Target, a bacterial PilZ domain-containing protein: MDKNRLIPGRRYLHVRQCMIGGILHEAERWIRCVDVTATGAVFSRDYEAPFELTDAQIARELREGHDR

Starting binder, a nanobody (VHH): QVQLVETGGGLVQAGGSLRLSCAASGRILSDTAFAWFRQAPGTEREFVALIFHAGNTFYADSVKGRFVISRDNDKNMAYLQMNSLKSEDTAIYYCGAIEPGPGRNYYAAEDYDYWGQGTQVTVSS

Backbone model:
Amino acid sequence: MDKNRLIPGRRYLHVRQCMIGGILHEAERWIRCVDVTATGAVFSRDYEAPFELTDAQIARELREGHDR
Amino acid sequence: QVQLVETGGGLVQAGGSLRLSCAASGRILSDTAFAWFRQAPGTEREFVALIFHAGNTFYADSVKGRFVISRDNDKNMAYLQMNSLKSEDTAIYYCGAIEPGPGRNYYAAEDYDYWGQGTQVTVSS
Repeated sequence: MDKNRLIPGRRYLHVRQCMIGGILHEAERWIRCVDVTATGAVFSRDYEAPFELTDAQIARELREGHDR
Repeated sequence: QVQLVETGGGLVQAGGSLRLSCAASGRILSDTAFAWFRQAPGTEREFVALIFHAGNTFYADSVKGRFVISRDNDKNMAYLQMNSLKSEDTAIYYCGAIEPGPGRNYYAAEDYDYWGQGTQVTVSS
């Protein structure tokens, strides 16, 4: 998704590809935008420590979602 | 190139309140996050509270519900309102600043870019 459409406080679907047994799988999780930065954006999930995704990861791995 | 100065420490009775201030000066990037850490004698710096530029906050379990971190982005100030103080809260309190980035551990003191000199908080019983 476009980084410029991120709104702090909103949740987004984070989709990552991973290899399990030589087969490509997609893993999905909801994450909340905490802040937008010069190099990416900061997110949090549940009670976990905050983490950053880069501009490239946001473009490739985030989806606009409506978790309501 | 960023300087941080803490004020507001002092002696307070258990159950009391205290408000710490952190004044940041120099070349402060707009995405800078601020945190409070504390250190008692013989211990390592312990994470207390964290605030991002957009205002989202995170707290150590030991202070949730008692401490409130806030910031004034126009003045480059961060604050820690400490309520219901306990003797266990006695420590030197440090304001830290961290530039967000991939792989940053915001709860680890070694990942912070700038520190103040600290302000003493003493809670008497």

The site lies mostly on the target's strands and loops, where nonpolar Val34, Val42 and Pro50 sit alongside acidic Asp35 and Glu52. The nanobody approaches mainly with its CDR2 and CDR3 loops, joined by Asp31 of CDR1. Numbering runs sequentially along each chain and follows no antibody scheme. All structures and binding outcomes here are computed predictions, not measurements. Each round modifies the template, the best design so far.

## Round 1: positions 56, 100 and 106

The bottom line on p.Asn56Asp, p.Pro100Thr and p.Tyr106Asp is far poorer predicted binding. In the template, binder Asn56 meets target Val34, while binder Pro100 and Tyr106 together cover target Thr37, Val42 and Pro50. The variant cannot be placed reliably. Adding negative charge near an acidic site while removing nonpolar surface may explain this, but no single substitution can be blamed.

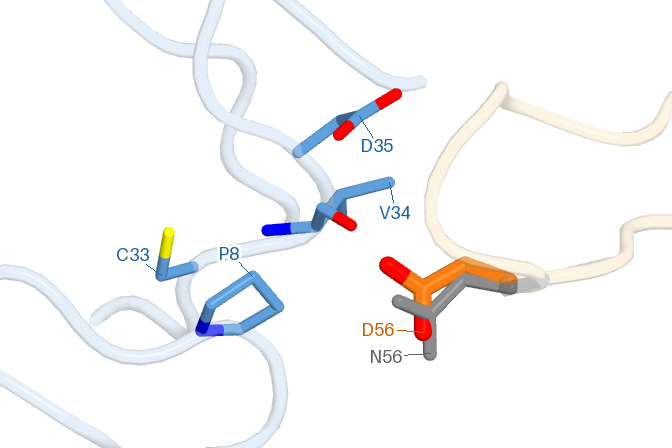
The p.Asn56Asp substitution is overlaid on the template's pose, with the old side chain gray, the new one orange, and target Pro8, Cys33, Val34 and Asp35 blue. Here and below, any dashes link polar atoms that lie close in one sampled model; some don't hold up in repeat predictions, and the text doesn't count them.

## Round 2: position 56

Once p.Asn56Met is made in CDR2, the modelled interaction is strengthened. Asparagine both rests against target Val34 and hydrogen-bonds to its backbone, whereas methionine keeps only the packing. A flexible, nonpolar neighbour for this valine appears to be worth more than the hydrogen bond. Met56 joins the template.

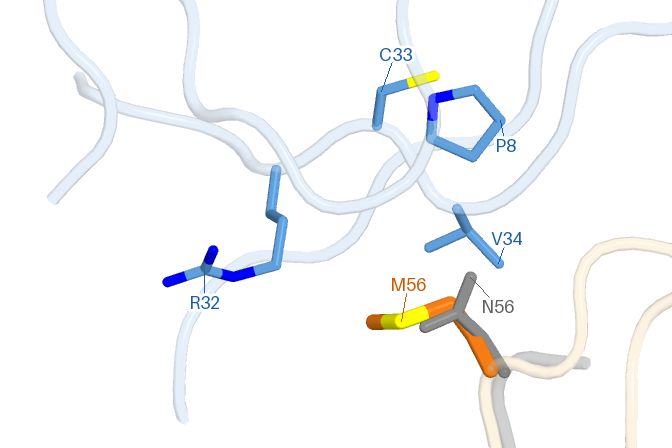
The p.Asn56Met substitution is shown with target Pro8, Arg32, Cys33 and Val34.

## Round 3: positions 53, 106 and 107

The variant with p.His53Tyr, p.Tyr106Leu and p.Tyr107Phe is predicted to bind much less strongly. The template's His53 hydrogen-bonds through its backbone to target Asp35, and its CDR3 tyrosines lie over target Ala49 and Pro50. No dependable pose emerges for the variant, so contacts cannot show which change matters.

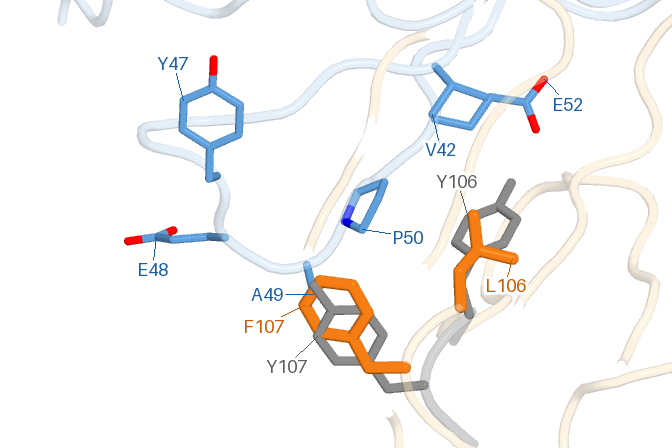
The p.Tyr107Phe and p.Tyr106Leu substitutions appear with target Val42, Ala49, Pro50 and Glu52.

## Round 4: position 58

For p.Phe58Leu in CDR2, computed binding is weaker than the template's. The phenyl ring spans target Val34, Ser44 and Pro50, but leucine reaches only Pro50. Binder Met56 picks up target Gly9 and binder Tyr106 picks up target Val42, apparently without making up for the ring's breadth. Phe58 stays in the template.

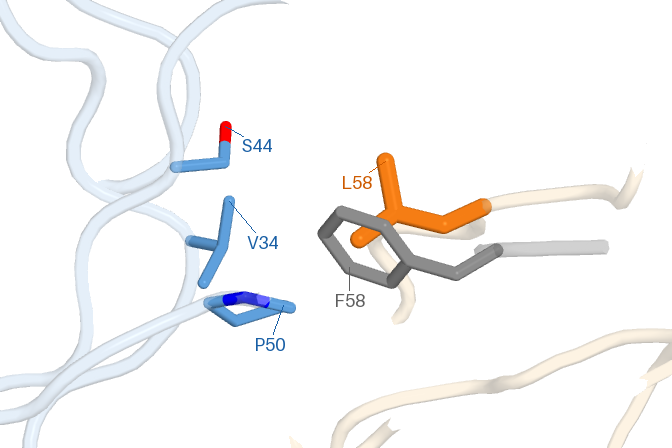
The p.Phe58Leu substitution is shown with target Val34, Ser44 and Pro50.

## Round 5: positions 104 and 107

The net result of p.Arg104Lys and p.Tyr107Arg in CDR3 is poorer predicted binding. Binder Arg104 only grazes target Pro50, and lysine finds no lasting contact. Binder Tyr107 lies against target Ala49 and Pro50, whereas arginine just brushes Ala49. Lost packing on this nonpolar loop seems the likelier cause, though neither substitution is tested alone.

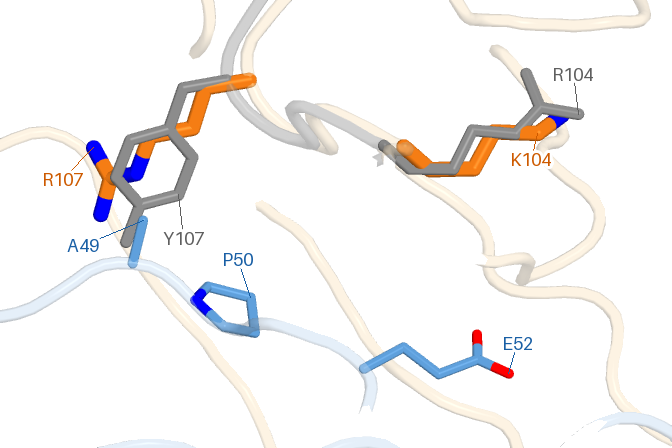
The p.Tyr107Arg and p.Arg104Lys substitutions appear with target Ala49, Pro50 and Glu52.

## Round 6: positions 53, 106 and 107

Once p.His53Arg, p.Tyr106Phe and p.Tyr107Leu are made, the predicted interaction is strengthened. In CDR2, Arg53 retains the backbone hydrogen bond to target Asp35, adds a salt bridge to it, and hydrogen-bonds to the backbone of target Val36. In CDR3, Phe106 covers target Val42 as well as Pro50, while Leu107 keeps target Ala49 and releases Pro50. Binder Phe58 also gains target Tyr47.

A positive charge beside the aspartate and a fully nonpolar ring against the valine both plausibly help, although their shares cannot be separated. All three substitutions enter the template.

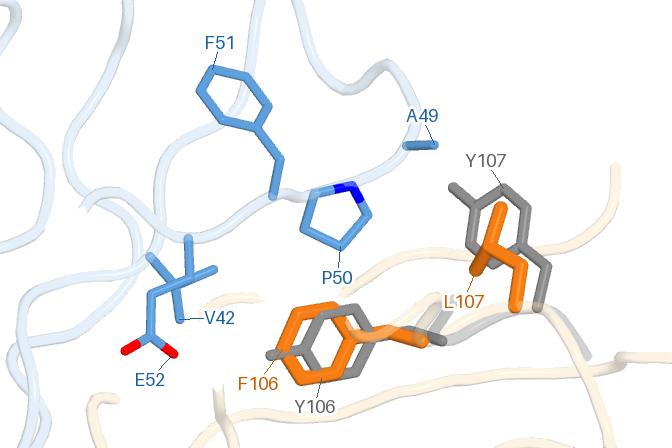
The p.Tyr106Phe and p.Tyr107Leu substitutions appear with target Val42, Ala49, Pro50 and Glu52.

## Round 7: positions 102 and 103

The variant with p.Pro102Arg and p.Gly103Lys in CDR3 is expected to bind more strongly. Binder Pro102 rests on target Thr54, and its replacement merely skims target Glu52. Where glycine had no stable contact, however, Lys103 lies along target Glu52 and hydrogen-bonds to target Gln57. Binder Met56 now also meets target Arg32, and binder Phe106 meets target Glu52.

The lysine's reach and the extra positive charge near a glutamate may both contribute. The pair is carried forward.

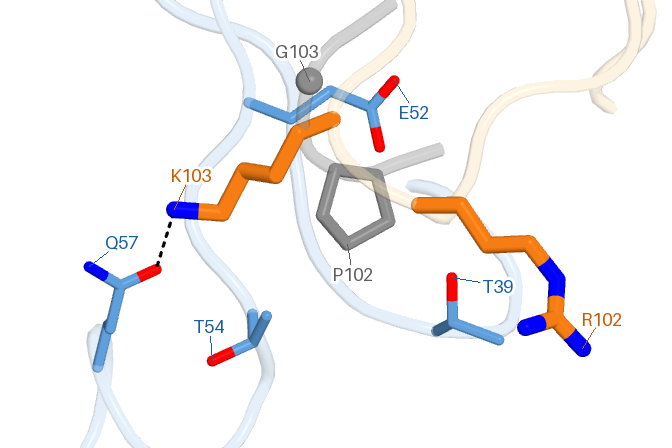
The p.Gly103Lys and p.Pro102Arg substitutions appear with target Thr39, Glu52, Thr54 and Gln57.

## Round 8: position 52

For p.Phe52Leu in CDR2, modelled binding is far weaker than the template's. Binder Phe52 sits centrally, against target Val34, Asp35, Val42 and Pro50, and with leucine the nanobody has no convincing placement. Since this is the only change, hydrophobicity alone seems insufficient here, and the broad, flat ring is probably needed to bridge these residues.

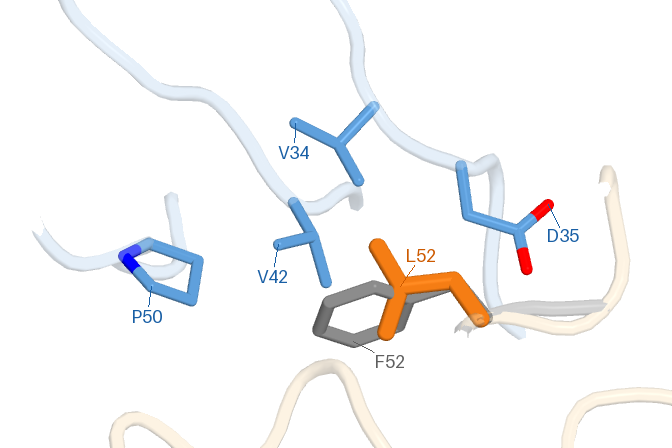
The p.Phe52Leu substitution is overlaid on the template's pose beside target Val34, Asp35, Val42 and Pro50.

## Round 9: positions 56 and 110

The bottom line on p.Met56Asn and p.Glu110Ser is poorer computed binding. Methionine packs against target Arg32 and Val34. Asparagine still touches Val34 and hydrogen-bonds to its backbone and to Arg32, while binder Lys103 gains a hydrogen bond to the backbone of target Glu52. CDR3 position 110 has no persistent contact either way.

As in round 2, hydrogen bonds seem a poor exchange for methionine's packing, perhaps because polar groups must shed water to form them. An indirect effect of Ser110 remains possible.

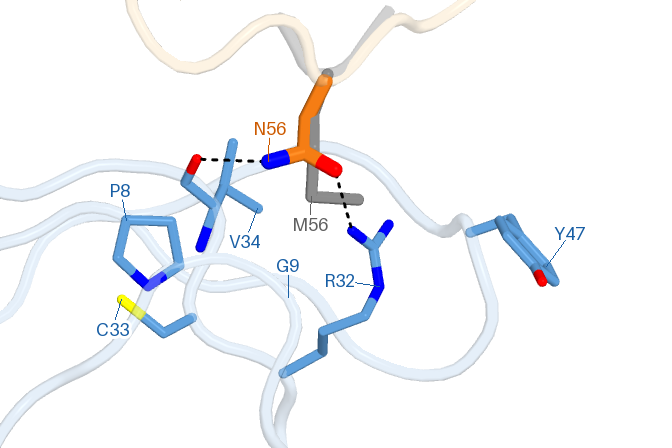
The p.Met56Asn substitution is shown with target Gly9, Arg32, Val34 and Tyr47.

## Round 10: positions 52 and 106

Once p.Phe52Ser and p.Phe106Asn are made, the predicted interaction is severely undermined. Both template rings press on target Val42 and Pro50, one from CDR2 and one from CDR3. The variant yields no trustworthy pose, plausibly because small polar side chains leave that nonpolar patch uncovered.

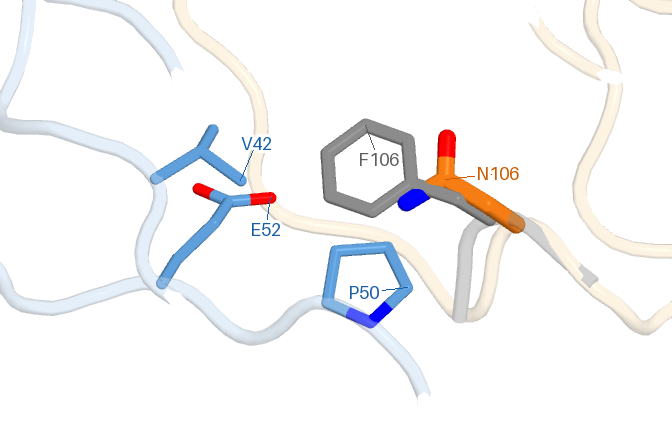
The p.Phe106Asn substitution is overlaid on the template's pose beside target Val42, Pro50 and Glu52.

## Round 11: position 58

The p.Phe58Ile variant is predicted to bind far less strongly. The template's ring contacts target Val34, Ser44, Tyr47 and Pro50, whereas the isoleucine variant cannot be positioned with confidence. Together with leucine in round 4, this suggests that a branched aliphatic side chain cannot span the same surface.

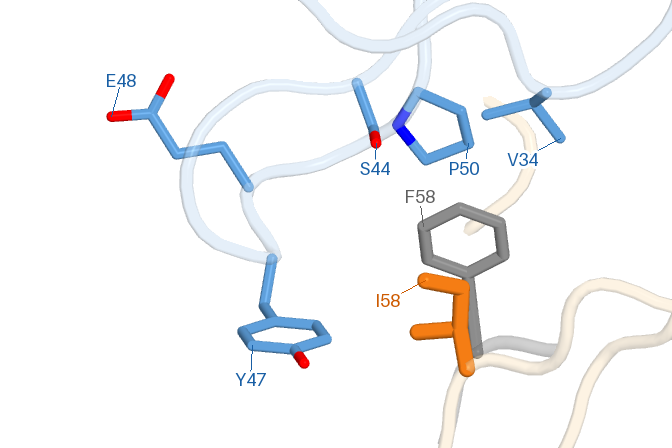
The p.Phe58Ile substitution is shown with target Val34, Ser44, Tyr47 and Pro50.

## Round 12: positions 53 and 101

For p.Arg53Gln with p.Gly101Leu, computed binding is much weaker than the template's. Binder Gln53 keeps the backbone hydrogen bond to target Asp35 but loses the salt bridge and the bond to target Val36. Binder Gly101 hydrogen-bonds through its backbone to target Glu52, which leucine scarcely reaches. Binder Lys103 also loses its hold on target Glu52 and Gln57.

The polar contacts of both loops therefore suffer. In CDR3, the added bulk may disturb a conformation that glycine allows.

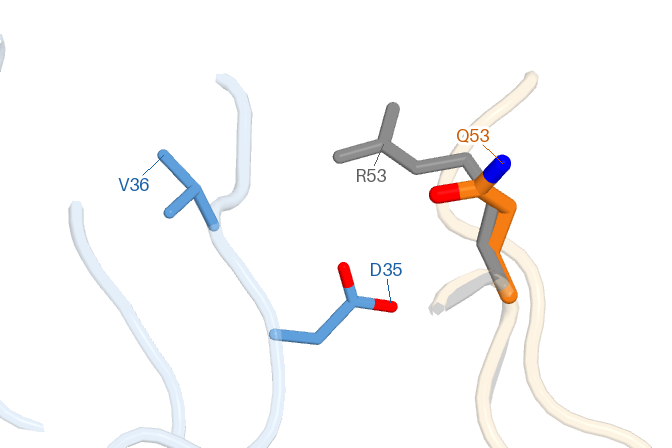
The p.Arg53Gln substitution is shown with target Asp35 and Val36.

## Round 13: positions 31, 100 and 106

The net result of p.Asp31Tyr, p.Pro100Glu and p.Phe106Met is far poorer modelled binding. The template's Asp31 and Pro100 both rest on target Thr37, and Asp31 hydrogen-bonds to the backbone of target Ala38. Binder Phe106 covers target Val42, Pro50 and Glu52. With all of these altered and no reliable pose, the cause remains unresolved.

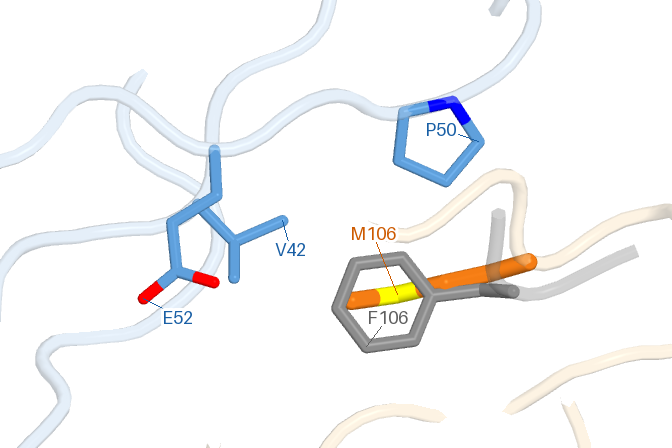
The p.Phe106Met substitution is shown with target Val42, Pro50 and Glu52.

## Round 14: positions 52 and 58

Once p.Phe52Ile and p.Phe58Leu are made, the computed interaction is greatly weakened. These CDR2 rings share target Val34 and Pro50, and without them no credible arrangement is found. This agrees with the single substitutions at each position, which point to a need for aromatic surface.

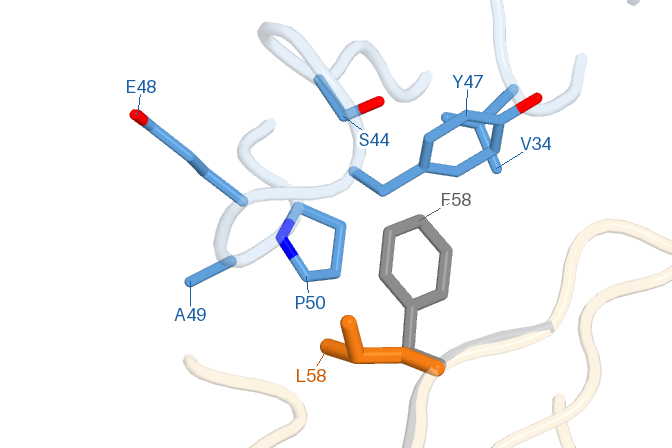
The p.Phe58Leu substitution is overlaid on the template's pose beside target Val34, Ser44, Tyr47 and Pro50.

## Round 15: positions 31, 101 and 106

The variant with p.Asp31Pro, p.Gly101Leu and p.Phe106Tyr is expected to bind much less strongly. The template's Asp31 engages target Thr37 and Ala38, and its Gly101 and Phe106 both meet target Glu52. The variant's placement is uncertain. Earlier templates accommodate Tyr106, so suspicion falls more on the proline and leucine, which could restrict their loops.

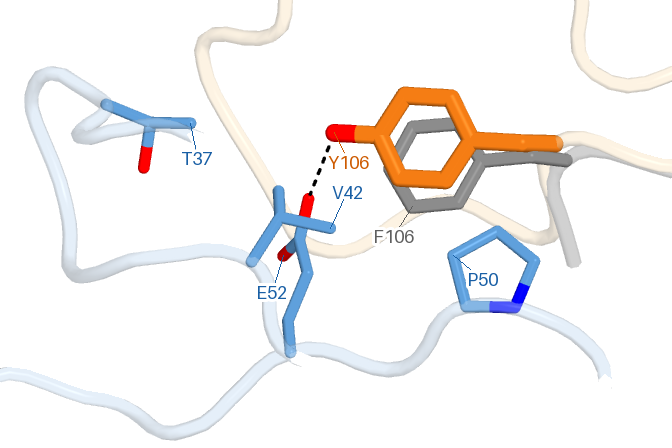
The p.Phe106Tyr substitution is shown with target Thr37, Val42, Pro50 and Glu52.

## Round 16: positions 31, 53 and 56

For p.Asp31Asn, p.Arg53Pro and p.Met56Ser, predicted binding is far weaker than the template's. No clear pose is available, so any explanation rests on chemistry. Proline lacks both the charge and the backbone NH of binder Arg53, the partner of target Asp35. Serine is probably too short to replace methionine against target Arg32 and Val34. The effect of binder Asn31 near target Thr37 is unknown.

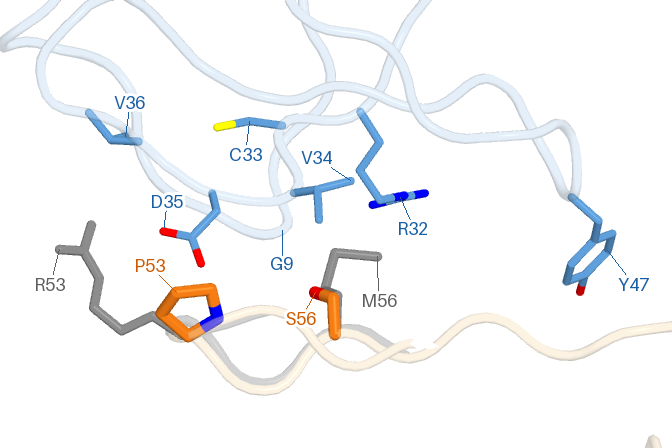
The p.Met56Ser and p.Arg53Pro substitutions appear with target Arg32, Val34, Asp35 and Val36.

## Round 17: positions 52 and 102

The bottom line on p.Phe52Leu with p.Arg102Gly is much poorer predicted binding. Binder Arg102 has only a glancing contact with target Glu52, whereas binder Phe52 covers the centre of the site. The variant has no dependable placement, and round 8 suggests that losing the ring is enough to account for this.

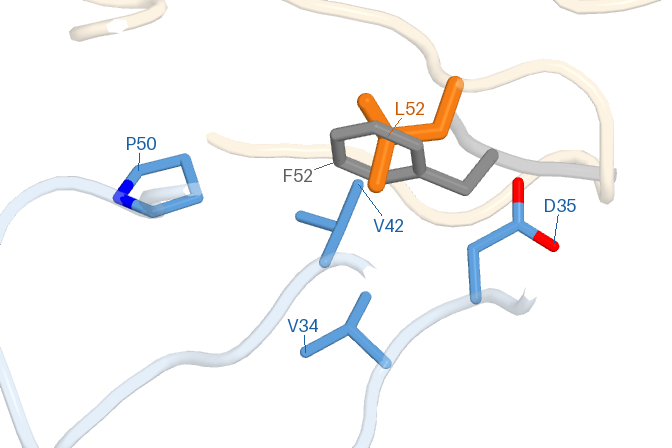
The p.Phe52Leu substitution is shown with target Val34, Asp35, Val42 and Pro50.

## Round 18: position 107

Once p.Leu107Trp is made in CDR3, the modelled interaction is undermined. Leucine touches target Ala49, and tryptophan reaches both Ala49 and Pro50. The contacts do not explain the decline, but they show that covering more of this loop need not help.

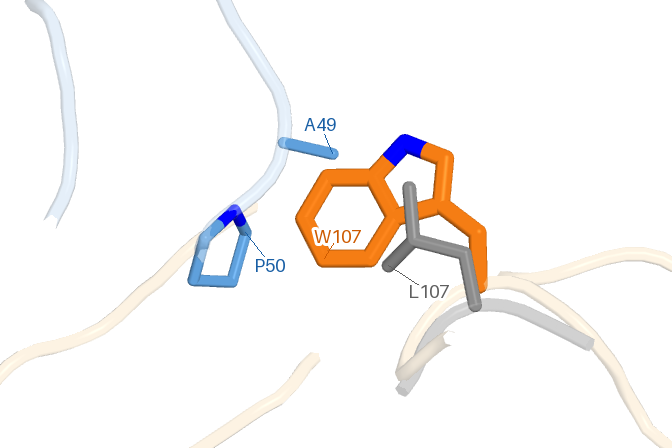
The p.Leu107Trp substitution is shown with target Ala49 and Pro50.

## Round 19: positions 58 and 107

The variant with p.Phe58Trp and p.Leu107Glu is predicted to bind far less strongly. Its position on the target is unresolved. Tryptophan may be too large for the space phenylalanine fills among target Val34, Ser44, Tyr47 and Pro50. Glutamate would also put a charge where leucine meets nonpolar target Ala49. Either or both could be responsible.

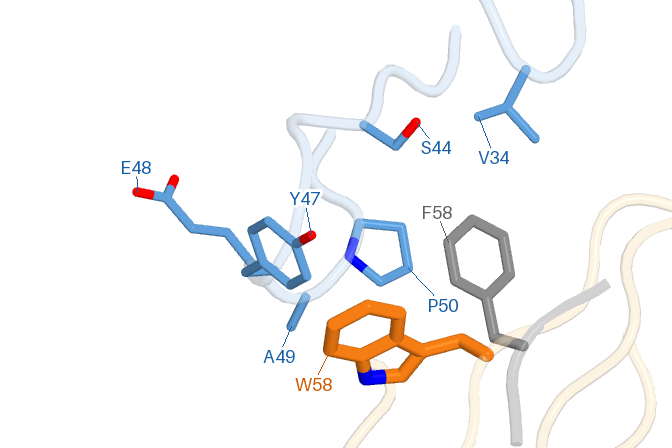
The p.Phe58Trp substitution is shown with target Val34, Ser44, Tyr47 and Pro50.

## The resulting design

The best design overall is the template from round 7: QVQLVETGGGLVQAGGSLRLSCAASGRILSDTAFAWFRQAPGTEREFVALIFRAGMTFYADSVKGRFVISRDNDKNMAYLQMNSLKSEDTAIYYCGAIEPGRKRNFLAAEDYDYWGQGTQVTVSS

It carries p.His53Arg, p.Asn56Met, p.Pro102Arg, p.Gly103Lys, p.Tyr106Phe and p.Tyr107Leu. Its predicted binding is far better than the starting nanobody's, and its interface is modelled with moderate confidence.

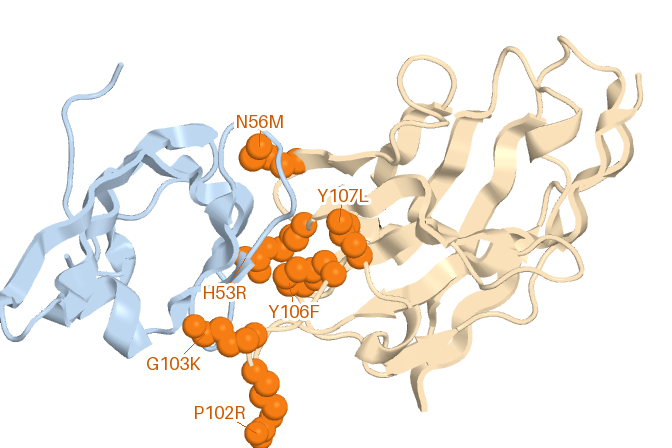
The whole final complex is shown with the target pale blue, the binder pale orange, and side chains that differ from the start as orange spheres.

## What this target wants

The predictions favor phenylalanine at binder positions 52 and 58, over the target surface formed by Val34, Val42 and Pro50. These preferences have direct support from single substitutions, as do methionine over asparagine at binder position 56 and leucine over tryptophan at 107. Binder Phe106 extends the aromatic cover, though it is only tested in combination.

Around that core, the favored design pairs its Arg53 with target Asp35 and places its Lys103 by target Glu52 and Gln57, with Arg102 alongside in the binder loop. It retains its own Gly101 for a backbone hydrogen bond to target Glu52, and its Asp31 and Pro100 against target Thr37. Evidence for these positions comes from grouped substitutions and is less certain.

The predictions argue against replacing the central rings with aliphatic or small polar side chains, and against tryptophan at binder position 107. More tentatively, they disfavor new acidic residues at the interface, a charge at 107, bulk at 101 and proline at 31 or 53.